# Antibody Fv design against a rhodanese-like domain-containing protein

The target was a rhodanese-like domain-containing protein from a Candidatus Competibacteraceae bacterium.

Target sequence: MSLRKIAIAVGLLLTAVAGAEPVQDIDNTQLQDLIAAGVPVIDVRTAGEWQQTGIIAGSHLMTFFDEQGKYDAQGWLQALQRIAQPDQPVALICATGGRTKAIGQFLNTQVGYQQVYNVGEGIYAWMKAGHEVVPVE

Starting heavy (HC) and light (LC) chains, each numbered sequentially: VH: EVQLVESGGGLVQPGGSLRLSCAASGYPLIYDEVHWVRQAPGKGLEWVGMISVSSGTTRFNPNFKDRFTISADTSKNTAYLQMNSLRAEDTAVYYCATDKDGGFGLFYWGQGTLVTVSS VL: DIQMTQSPSSLSASVGDRVTITCKSSQSVVHPVLFLNLLAWYQQKPGKAPKLLIYWASDLESGVPSRFSGSGSGTDFTLTISSLQPEDFATYYCQQSYNDPFTFGQGTKVEIK

Co-folded model of the target and the binder:
């Protein structure tokens, strides 16, 4: 269980986004298509996890929950907005798709990201299918 | 197909020790939280604790502090529950279960292993 | 510790009945940033491991029949079976994952009338 209670004042504006798509769980083939289309891939795992498995080349490494489950949602969102604005697509990956389903739903419903893709089985399925990962430098 | 198989249960005398194993097949445990949940005969479910396999971080129900430890061996794709100073009230079926990175609930469960603490 | 109180402890019902089970937590189980109710429902048949039915209070796990639904927010939660089937006679547990230790309700046994 990586979701932890933290007492943080959240100053997020709720927006009604007409026509926004629900978070889409995607498979490896769909992820490859999104990468080829230039959609940024955000790896929300910890540094230890990146070091153990490697990463998908070109991924933006942005830990959301640390090893104790702590987070800074405001700082994380500021970093995300430098990569993709709410009207731009973003793909999220973690180990098995759990963290990123929760984070993706938060981005879509509370922040207003219109096109959020969750890699539904995470980097585990990517590696099991024989797709390439690269070391973290 | 993901499978979890518990083993190591059995009859043990009060004050004794026992190590339970939770072997996973179908994917590496390194990416999951492994939880232990027990159920005394005719009773409800009780959370024992968990390990985040990637970080080695453990969390416990305070009822078991100082008597139980949880570990994992990634080379064997196996998590362990070490139980020490066992008491009759520890008699239960012990389940391992996994959670996909937090908050979803326990998606995969083993079939459980019975621990009986009796003289 | 967050106490989870289920009502009723047991009930008798017939095939086709609508069944509701309530679960009350001693404090809110809503994630303060993600706004997710960290509450799950499990079904357990005798001699078997529990099976996840519902997570985040209202989201159905894959493969679970649509006659199961969850509702509620904060501290008050409900599991509903819209038309009870023979295979639904079991014990049902709610569980919070908001704070350690994770805690389960005491269970609700659903029996054939």
């Amino acid at each position: 269980m990586s979701l932890r209670k933290i007492a943080i004042a959240v100053g997020l504006l709720l927006t009604a986004v007409a026509g926004a798509e629900p978070v889409q769980d995607i498979d490896n083939t769909q992820l490859q298509d999104l990468i080829a289309a230039g959609v940024p891939v955000i790896d929300v795992r910890t540094a230890g996890e990146w070091q153990q498995t490697g990463i998908i080349a070109g991924s933006h490494l942005m830990t959301f929950f640390d090893e104790q489950g702590k987070y800074d949602a405001q700082g994380w969102l500021q970093a995300l907005q430098r990569i993709a604005q709410p009207d731009q697509p973003v793909a999220l990956i973690c180990a098995t798709g759990g963290r990123t389903k929760a984070i993706g739903q938060f981005l879509n419903t509370q922040v207003g990201y219109q096109q959020v893709y969750n890699v539904g089985e995470g980097i585990y399925a990517w590696m099991k299918a024989g797709h390439e990962v690269v070391p973290v430098e | 197909e993901v499978q979890l198989v518990e083993s190591g249960g059995g009859l043990v005398q009060p004050g004794g020790s026992l190590r339970l194993s939770c072997a996973a097949s179908g994917y590496p445990l390194i990416y999951d939280e492994v939880h232990w949940v027990r159920q005394a005969p005719g009773k409800g479910l009780e959370w024992v604790g968990m390990i985040s396999v990637s970080s080695g971080t453990t969390r416990f129900n305070p009822n078991f502090k100082d008597r139980f430890t949880i570990s994992a061996d990634t080379s064997k794709n196996t998590a362990y529950l070490q139980m020490n100073s066992l008491r009759a009230e520890d008699t239960a079926v012990y389940y391992c279960a996994t959670d996909k990175d937090g908050g979803f609930g326990l998606f995969y469960w083993g079939q459980g292993t019975l621990v009986t603490v009796s003289s | 510790d967050i106490q989870m109180t289920q009502s009723p402890s047991s009930l008798s019902a017939s095939v086709g009945d609508r069944v509701t089970i309530t679960c009350k937590s001693s404090q809110s189980v809503v994630h303060p940033v993600l706004f997710l109710n960290l509450l799950a429902w499990y079904q357990q048949k005798p001699g078997k491991a529990p099976k996840l039915l519902i997570y985040w209070a209202s989201d159905l796990e894959s493969g679970v029949p649509s006659r199961f639904s969850g509702s509620g927010s904060g501290t008050d939660f409900t599991l509903t079976i819209s038309s009870l089937q023979p295979e639904d006679f079991a014990t049902y547990y709610c569980q919070q994952s908001y704070n350690d230790p994770f805690t389960f309700g005491q269970g609700t046994k659903v029996e054939i009338k």

All structures and binding outcomes described here were computed, and none rests on an affinity measurement.

## HC R59D

The first candidate, HC R59D, was predicted to be deleterious relative to the starting design, which remained the template. The change reversed the charge of a CDR-H2 residue that had no stable contact with the target. The candidate could not be placed reliably on the target, and the original contacts offered no explanation.

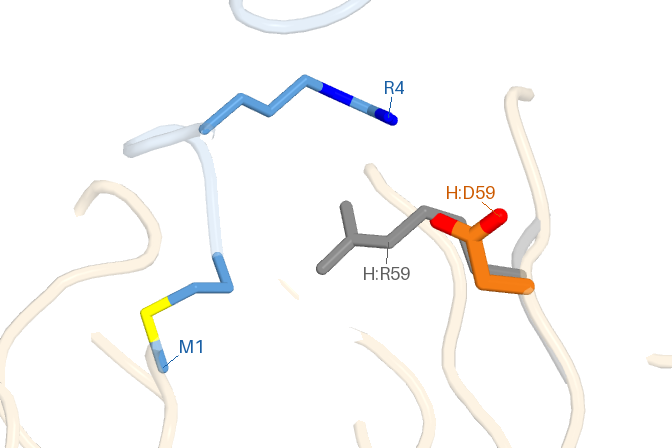
HC R59D laid onto the template's pose near target M1 and R4, with the old side chain in gray, the new one in orange and target residues in blue. Each close-up shows one of several predicted models, with close polar atoms joined by dashes; the text counts only contacts that most of the models share.

## HC Y27F/LC W56E

Combining HC Y27F with LC W56E was predicted to be strongly deleterious. In the template, HC Y27 of CDR-H1 rested against target Y124, while LC W56 of CDR-L2 covered the helical target residues K101, A102 and Q105. No dependable pose emerged. Glutamate might have paired with the lysine, but it lacked the broad surface of tryptophan, a plausible cost that could not be separated from the loss of the tyrosine hydroxyl.

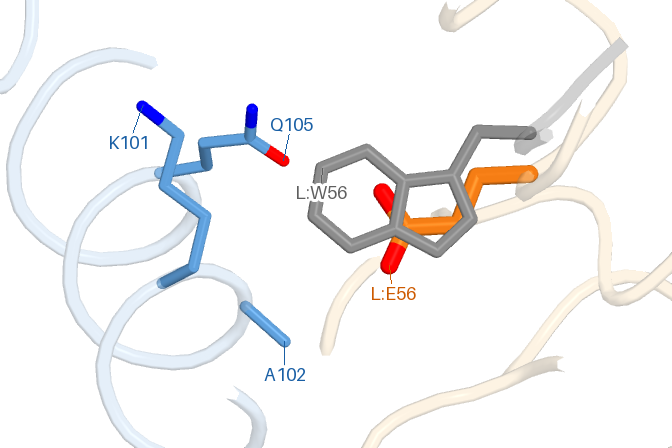
LC W56E with target K101, A102 and Q105.

## HC F104D/LC Y55L

HC F104D/LC Y55L was predicted to be deleterious. HC F104 in CDR-H3 had lain against target G98 and K101, and the framework residue LC Y55 had grazed the same lysine. The candidate's binding mode was unresolved. Glycine leaves a helix surface open to a flat ring, so removing aromatic groups here may have cost close packing, although neither change was tested alone.

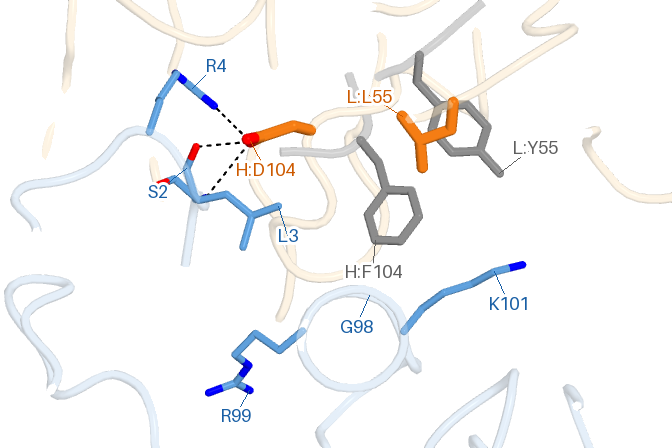
HC F104D/LC Y55L with target residues including G98, R99 and K101.

## HC D101T

On its own, HC D101T was predicted to be deleterious. This CDR-H3 aspartate had formed a salt bridge with target R99, hydrogen-bonded to the side chain and backbone of target T96, and fitted against G98 and R99. The threonine candidate had no reliable pose. A neutral hydroxyl probably could not replace a carboxylate in this network, even though it removed a like-charge approach to target E49.

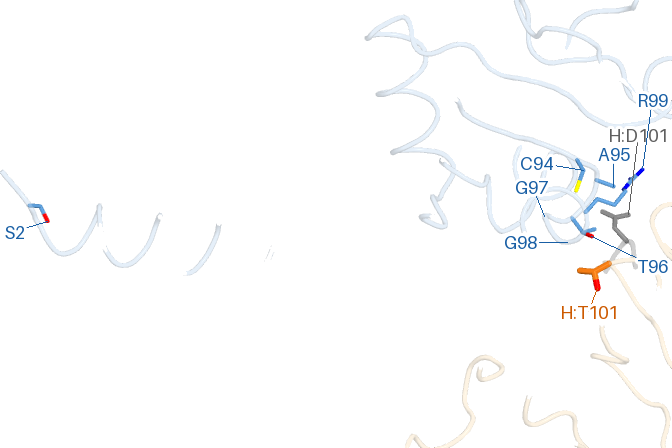
HC D101T beside the target segment from C94 to R99.

## HC G26R/HC D101Y

A strongly deleterious effect was predicted for HC G26R/HC D101Y, and the template was again kept. HC G26 in CDR-H1 had only skimmed target Y124 and K128, and the new contacts could not be established. Tyrosine, like threonine, removed the charge that paired with target R99, and it added bulk. An arginine near target K128 may have contributed further, but the two effects were not separable.

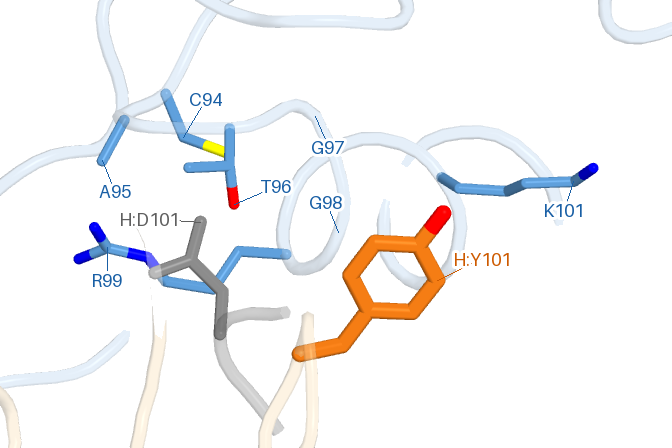
HC D101Y with target C94 to R99 and K101.

## HC I30K/HC G103Y

The candidate carrying HC I30K/HC G103Y was predicted to be deleterious. HC I30 in CDR-H1 had made marginal contact with target Q52, and HC G103 in CDR-H3 had no persistent partner. With the new pose uncertain, these sparse contacts did not account for the result. Replacing glycine may have restricted the loop that carried HC D101 and HC F104.

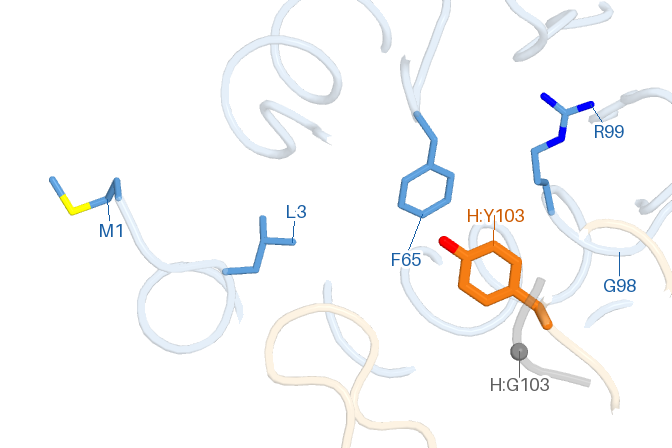
HC G103Y with target residues including F65, G98 and R99.

## LC H31F

LC H31F was predicted to be strongly deleterious. The CDR-L1 histidine had leaned on Y71 in a target loop, whereas the phenylalanine candidate found no trustworthy placement. Because phenylalanine can also pack against tyrosine, that contact alone did not explain the loss. The smaller size or polar nitrogens of histidine may have mattered.

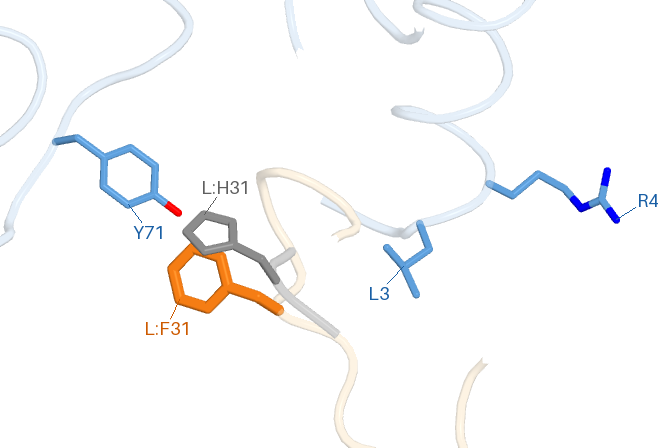
LC H31F with target L3, R4 and Y71.

## HC R59H

The prediction for HC R59H was deleterious, with no well-defined complex. Histidine, like aspartate earlier, failed to stand in for an arginine that had no lasting target contact. An indirect role in supporting the antibody's loops or its charge balance was possible, but the contacts did not reveal one.

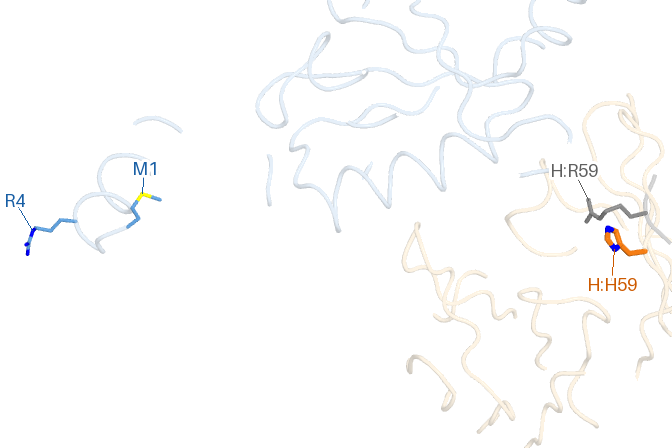
HC R59H near target M1 and R4.

## HC D99S/LC H31Y

Together, HC D99S and LC H31Y were predicted to be deleterious. HC D99 in CDR-H3 had not engaged the target consistently, and LC H31 had met target Y71. The candidate's pose remained uncertain. The result agreed with a preference for histidine over larger rings at LC position 31, although the serine could also have been responsible.

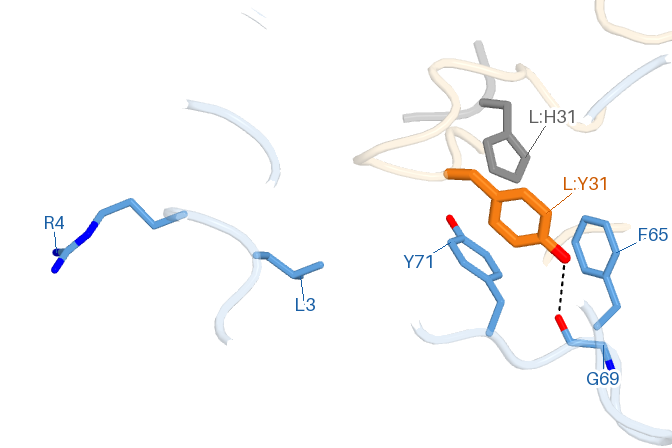
LC H31Y with target residues including F65, G69 and Y71.

## HC F104S/LC F35N

HC F104S/LC F35N was predicted to be strongly deleterious. Small polar side chains replaced both the HC ring on target G98 and K101 and the CDR-L1 ring on target Q110, and no credible pose was obtained. Lost nonpolar surface was a reasonable explanation, consistent with the earlier candidate containing HC F104D, but the cost could not be assigned to either site.

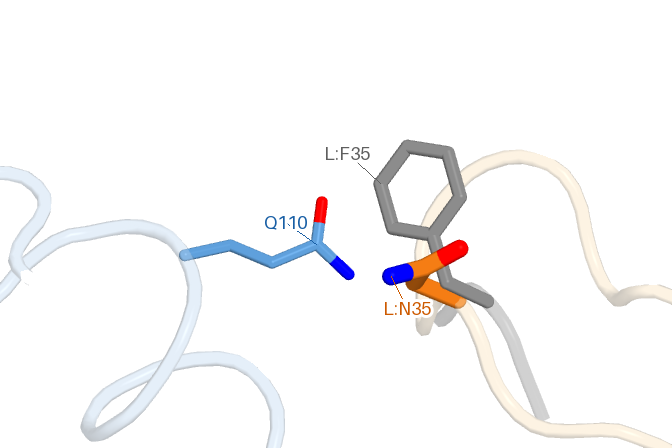
LC F35N with target Q110.

## HC Y27G

HC Y27G was predicted to be neutral, and the template was retained. Removing the ring reduced the packing on target Y124 to a glancing contact. Meanwhile, HC D101 gained a hydrogen bond to the backbone of target A95 and closer contact with T96, which may have compensated. The ring thus appeared dispensable, hinting that LC W56E had been the costlier partner of HC Y27F.

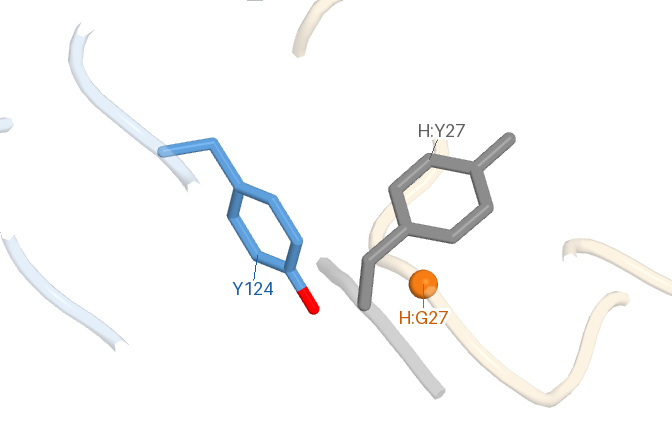
HC Y27G with target Y124.

## HC Y31F

HC Y31F was predicted to be beneficial, and this candidate became the template. The CDR-H1 tyrosine had sat against target A95 and Y124; phenylalanine kept those contacts and also reached T53. Removing the hydroxyl probably let the ring settle among these methyl and aromatic groups without burying a polar atom.

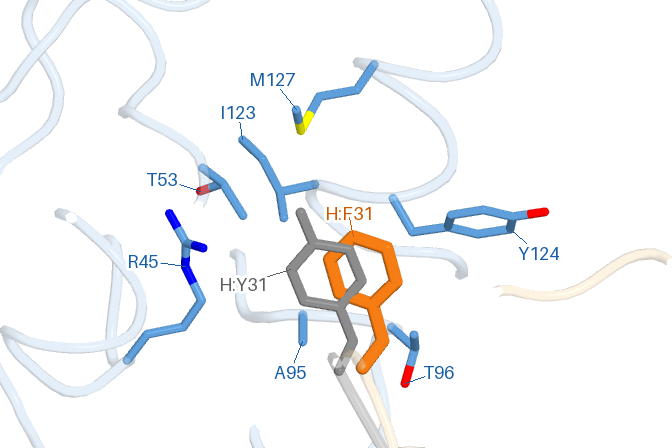
HC Y31F with target residues including T53, A95, T96 and Y124.

## LC L36E

Against the new template, LC L36E was predicted to be deleterious and was not kept. The CDR-L1 leucine had covered target A102, whereas glutamate left that contact and only brushed Q105. An alanine methyl group offers nothing to a carboxylate, so the change probably gave up a hydrophobic contact without a polar gain.

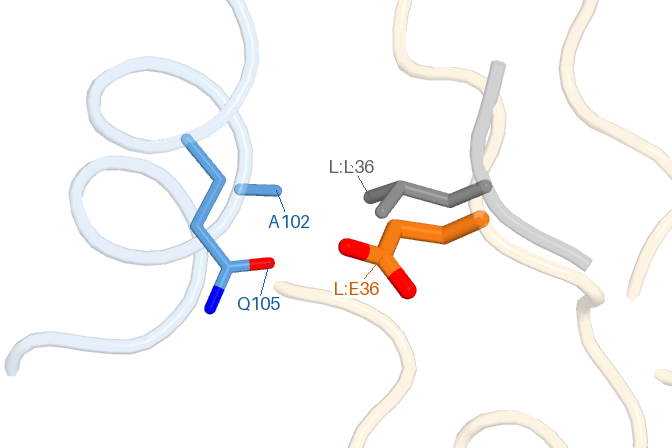
LC L36E with target A102 and Q105.

## HC S55L

For HC S55L, the predicted effect was strongly deleterious. The CDR-H2 serine had nestled against E67 in a target loop, and the leucine candidate could not be positioned with confidence. A bulky hydrophobic side chain was probably ill suited to a close approach to this acidic surface.

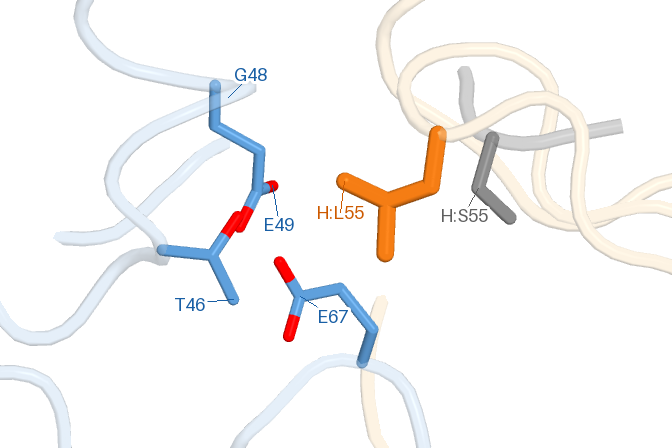
HC S55L with target T46, G48, E49 and E67.

## HC T57Y

HC T57Y was predicted to be beneficial and was carried forward with HC Y31F. Threonine at this CDR-H2 position had made no sustained contact, but tyrosine extended to target Q68. Its longer reach apparently enlarged the interface, with a ring to lie along the glutamine and a hydroxyl compatible with polar surroundings.

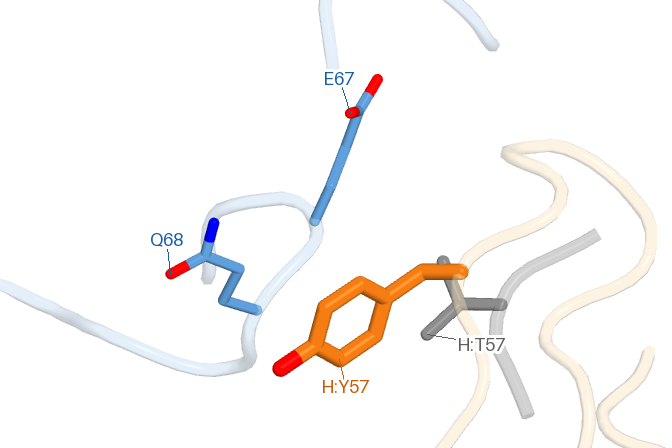
HC T57Y with target E67 and Q68.

## LC V33L/LC F35L

The paired CDR-L1 changes LC V33L/LC F35L were predicted to be beneficial, and both entered the template. LC V33 had contacted target Y71, A73 and F106. Leucine preserved these contacts, reached target F64 and formed a backbone hydrogen bond to target Q110, on which LC L35 still rested as phenylalanine had. Elsewhere, HC Y57 gained contact with target E67, and HC F31 lost one with target T96. Fuller occupation of the aromatic patch by LC L33 was a plausible reason, though neither change was isolated.

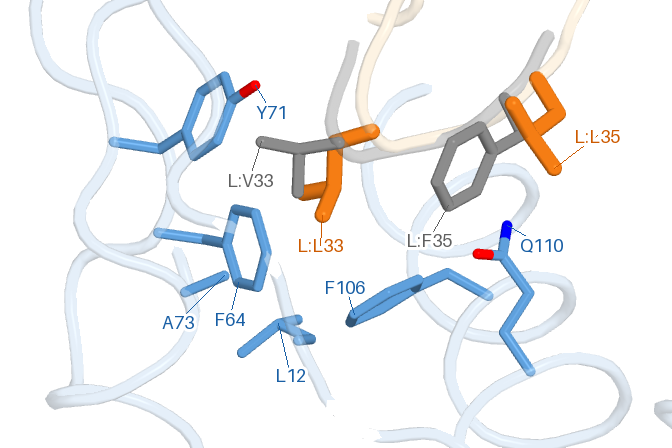
LC V33L/LC F35L with target residues including F64, Y71, A73, F106 and Q110.

## HC S54R/LC L33V

HC S54R/LC L33V was predicted to be strongly deleterious and was discarded. HC S54 in CDR-H2 had made a backbone hydrogen bond to target Q52; arginine instead lay against target E49 and formed a salt bridge with E67. The restored LC V33 kept target Y71 and F106 but lost F64, A73 and Q110.

The pose also shifted. HC Y27 met target T96, while HC Y57 lost target E67 and LC L34 lost target F65 and A102. The new salt bridge apparently did not offset the lost packing, but either change could have driven the shift.

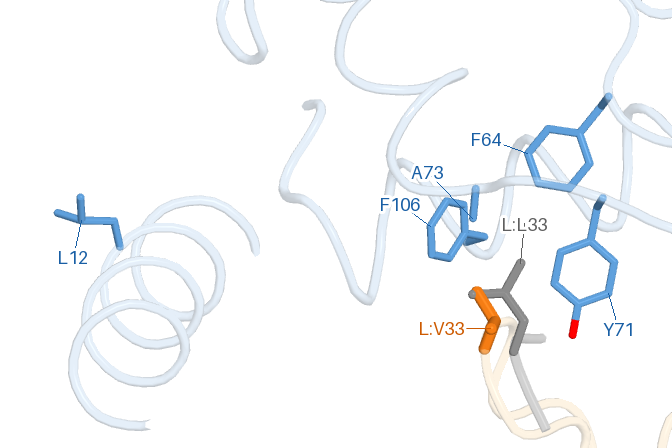
LC L33V with target residues including F64, Y71, A73 and F106.

## The final design and the target's preferences

The best design combined HC Y31F/HC T57Y with LC V33L/LC F35L. It was predicted to bind far better than the starting design, with moderate confidence in the modelled interface.

Final sequences: VH: EVQLVESGGGLVQPGGSLRLSCAASGYPLIFDEVHWVRQAPGKGLEWVGMISVSSGYTRFNPNFKDRFTISADTSKNTAYLQMNSLRAEDTAVYYCATDKDGGFGLFYWGQGTLVTVSS VL: DIQMTQSPSSLSASVGDRVTITCKSSQSVVHPLLLLNLLAWYQQKPGKAPKLLIYWASDLESGVPSRFSGSGSGTDFTLTISSLQPEDFATYYCQQSYNDPFTFGQGTKVEIK

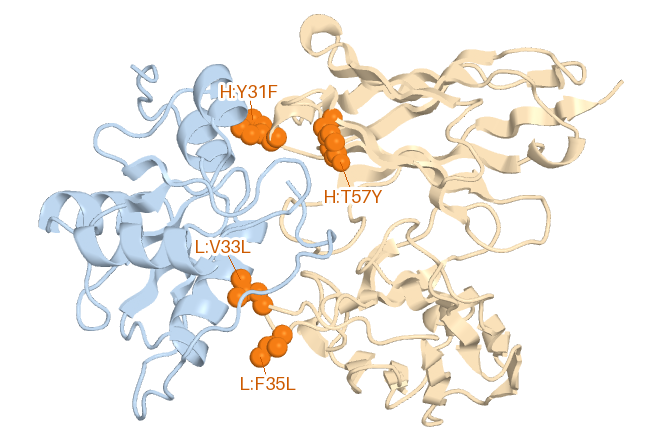
The final complex, with the target in pale blue, the binder in pale orange and side chains that differ from the start as orange spheres.

The predictions favored a polar anchor surrounded by well-fitted packing. The anchor was HC D101, which in the final model paired with target R99 and hydrogen-bonded to the target backbone at A95, T96, G98 and R99. Nearby, phenylalanine was preferred to tyrosine at HC position 31, against target T53, A95 and Y124. In CDR-H2, the favored arrangement kept small serines at HC positions 54 and 55 and extended HC Y57 toward target E67 and Q68.

In CDR-L1, the predictions favored leucines at LC positions 33 to 36, covering target F64, F65, Y71, A73, A102, F106 and Q110, with LC H31 retained beside target Y71. The rings of HC F104 and LC W56 flanked target K101, to which LC Y55 hydrogen-bonded, although support for keeping them came only from paired changes.

The predictions disfavored removing the carboxylate of HC D101, putting a larger ring in place of LC H31, introducing leucine at HC S55, and replacing HC R59 despite its lack of steady contacts. They also argued against trading hydrophobic packing for charged or small polar side chains, most directly at LC L36.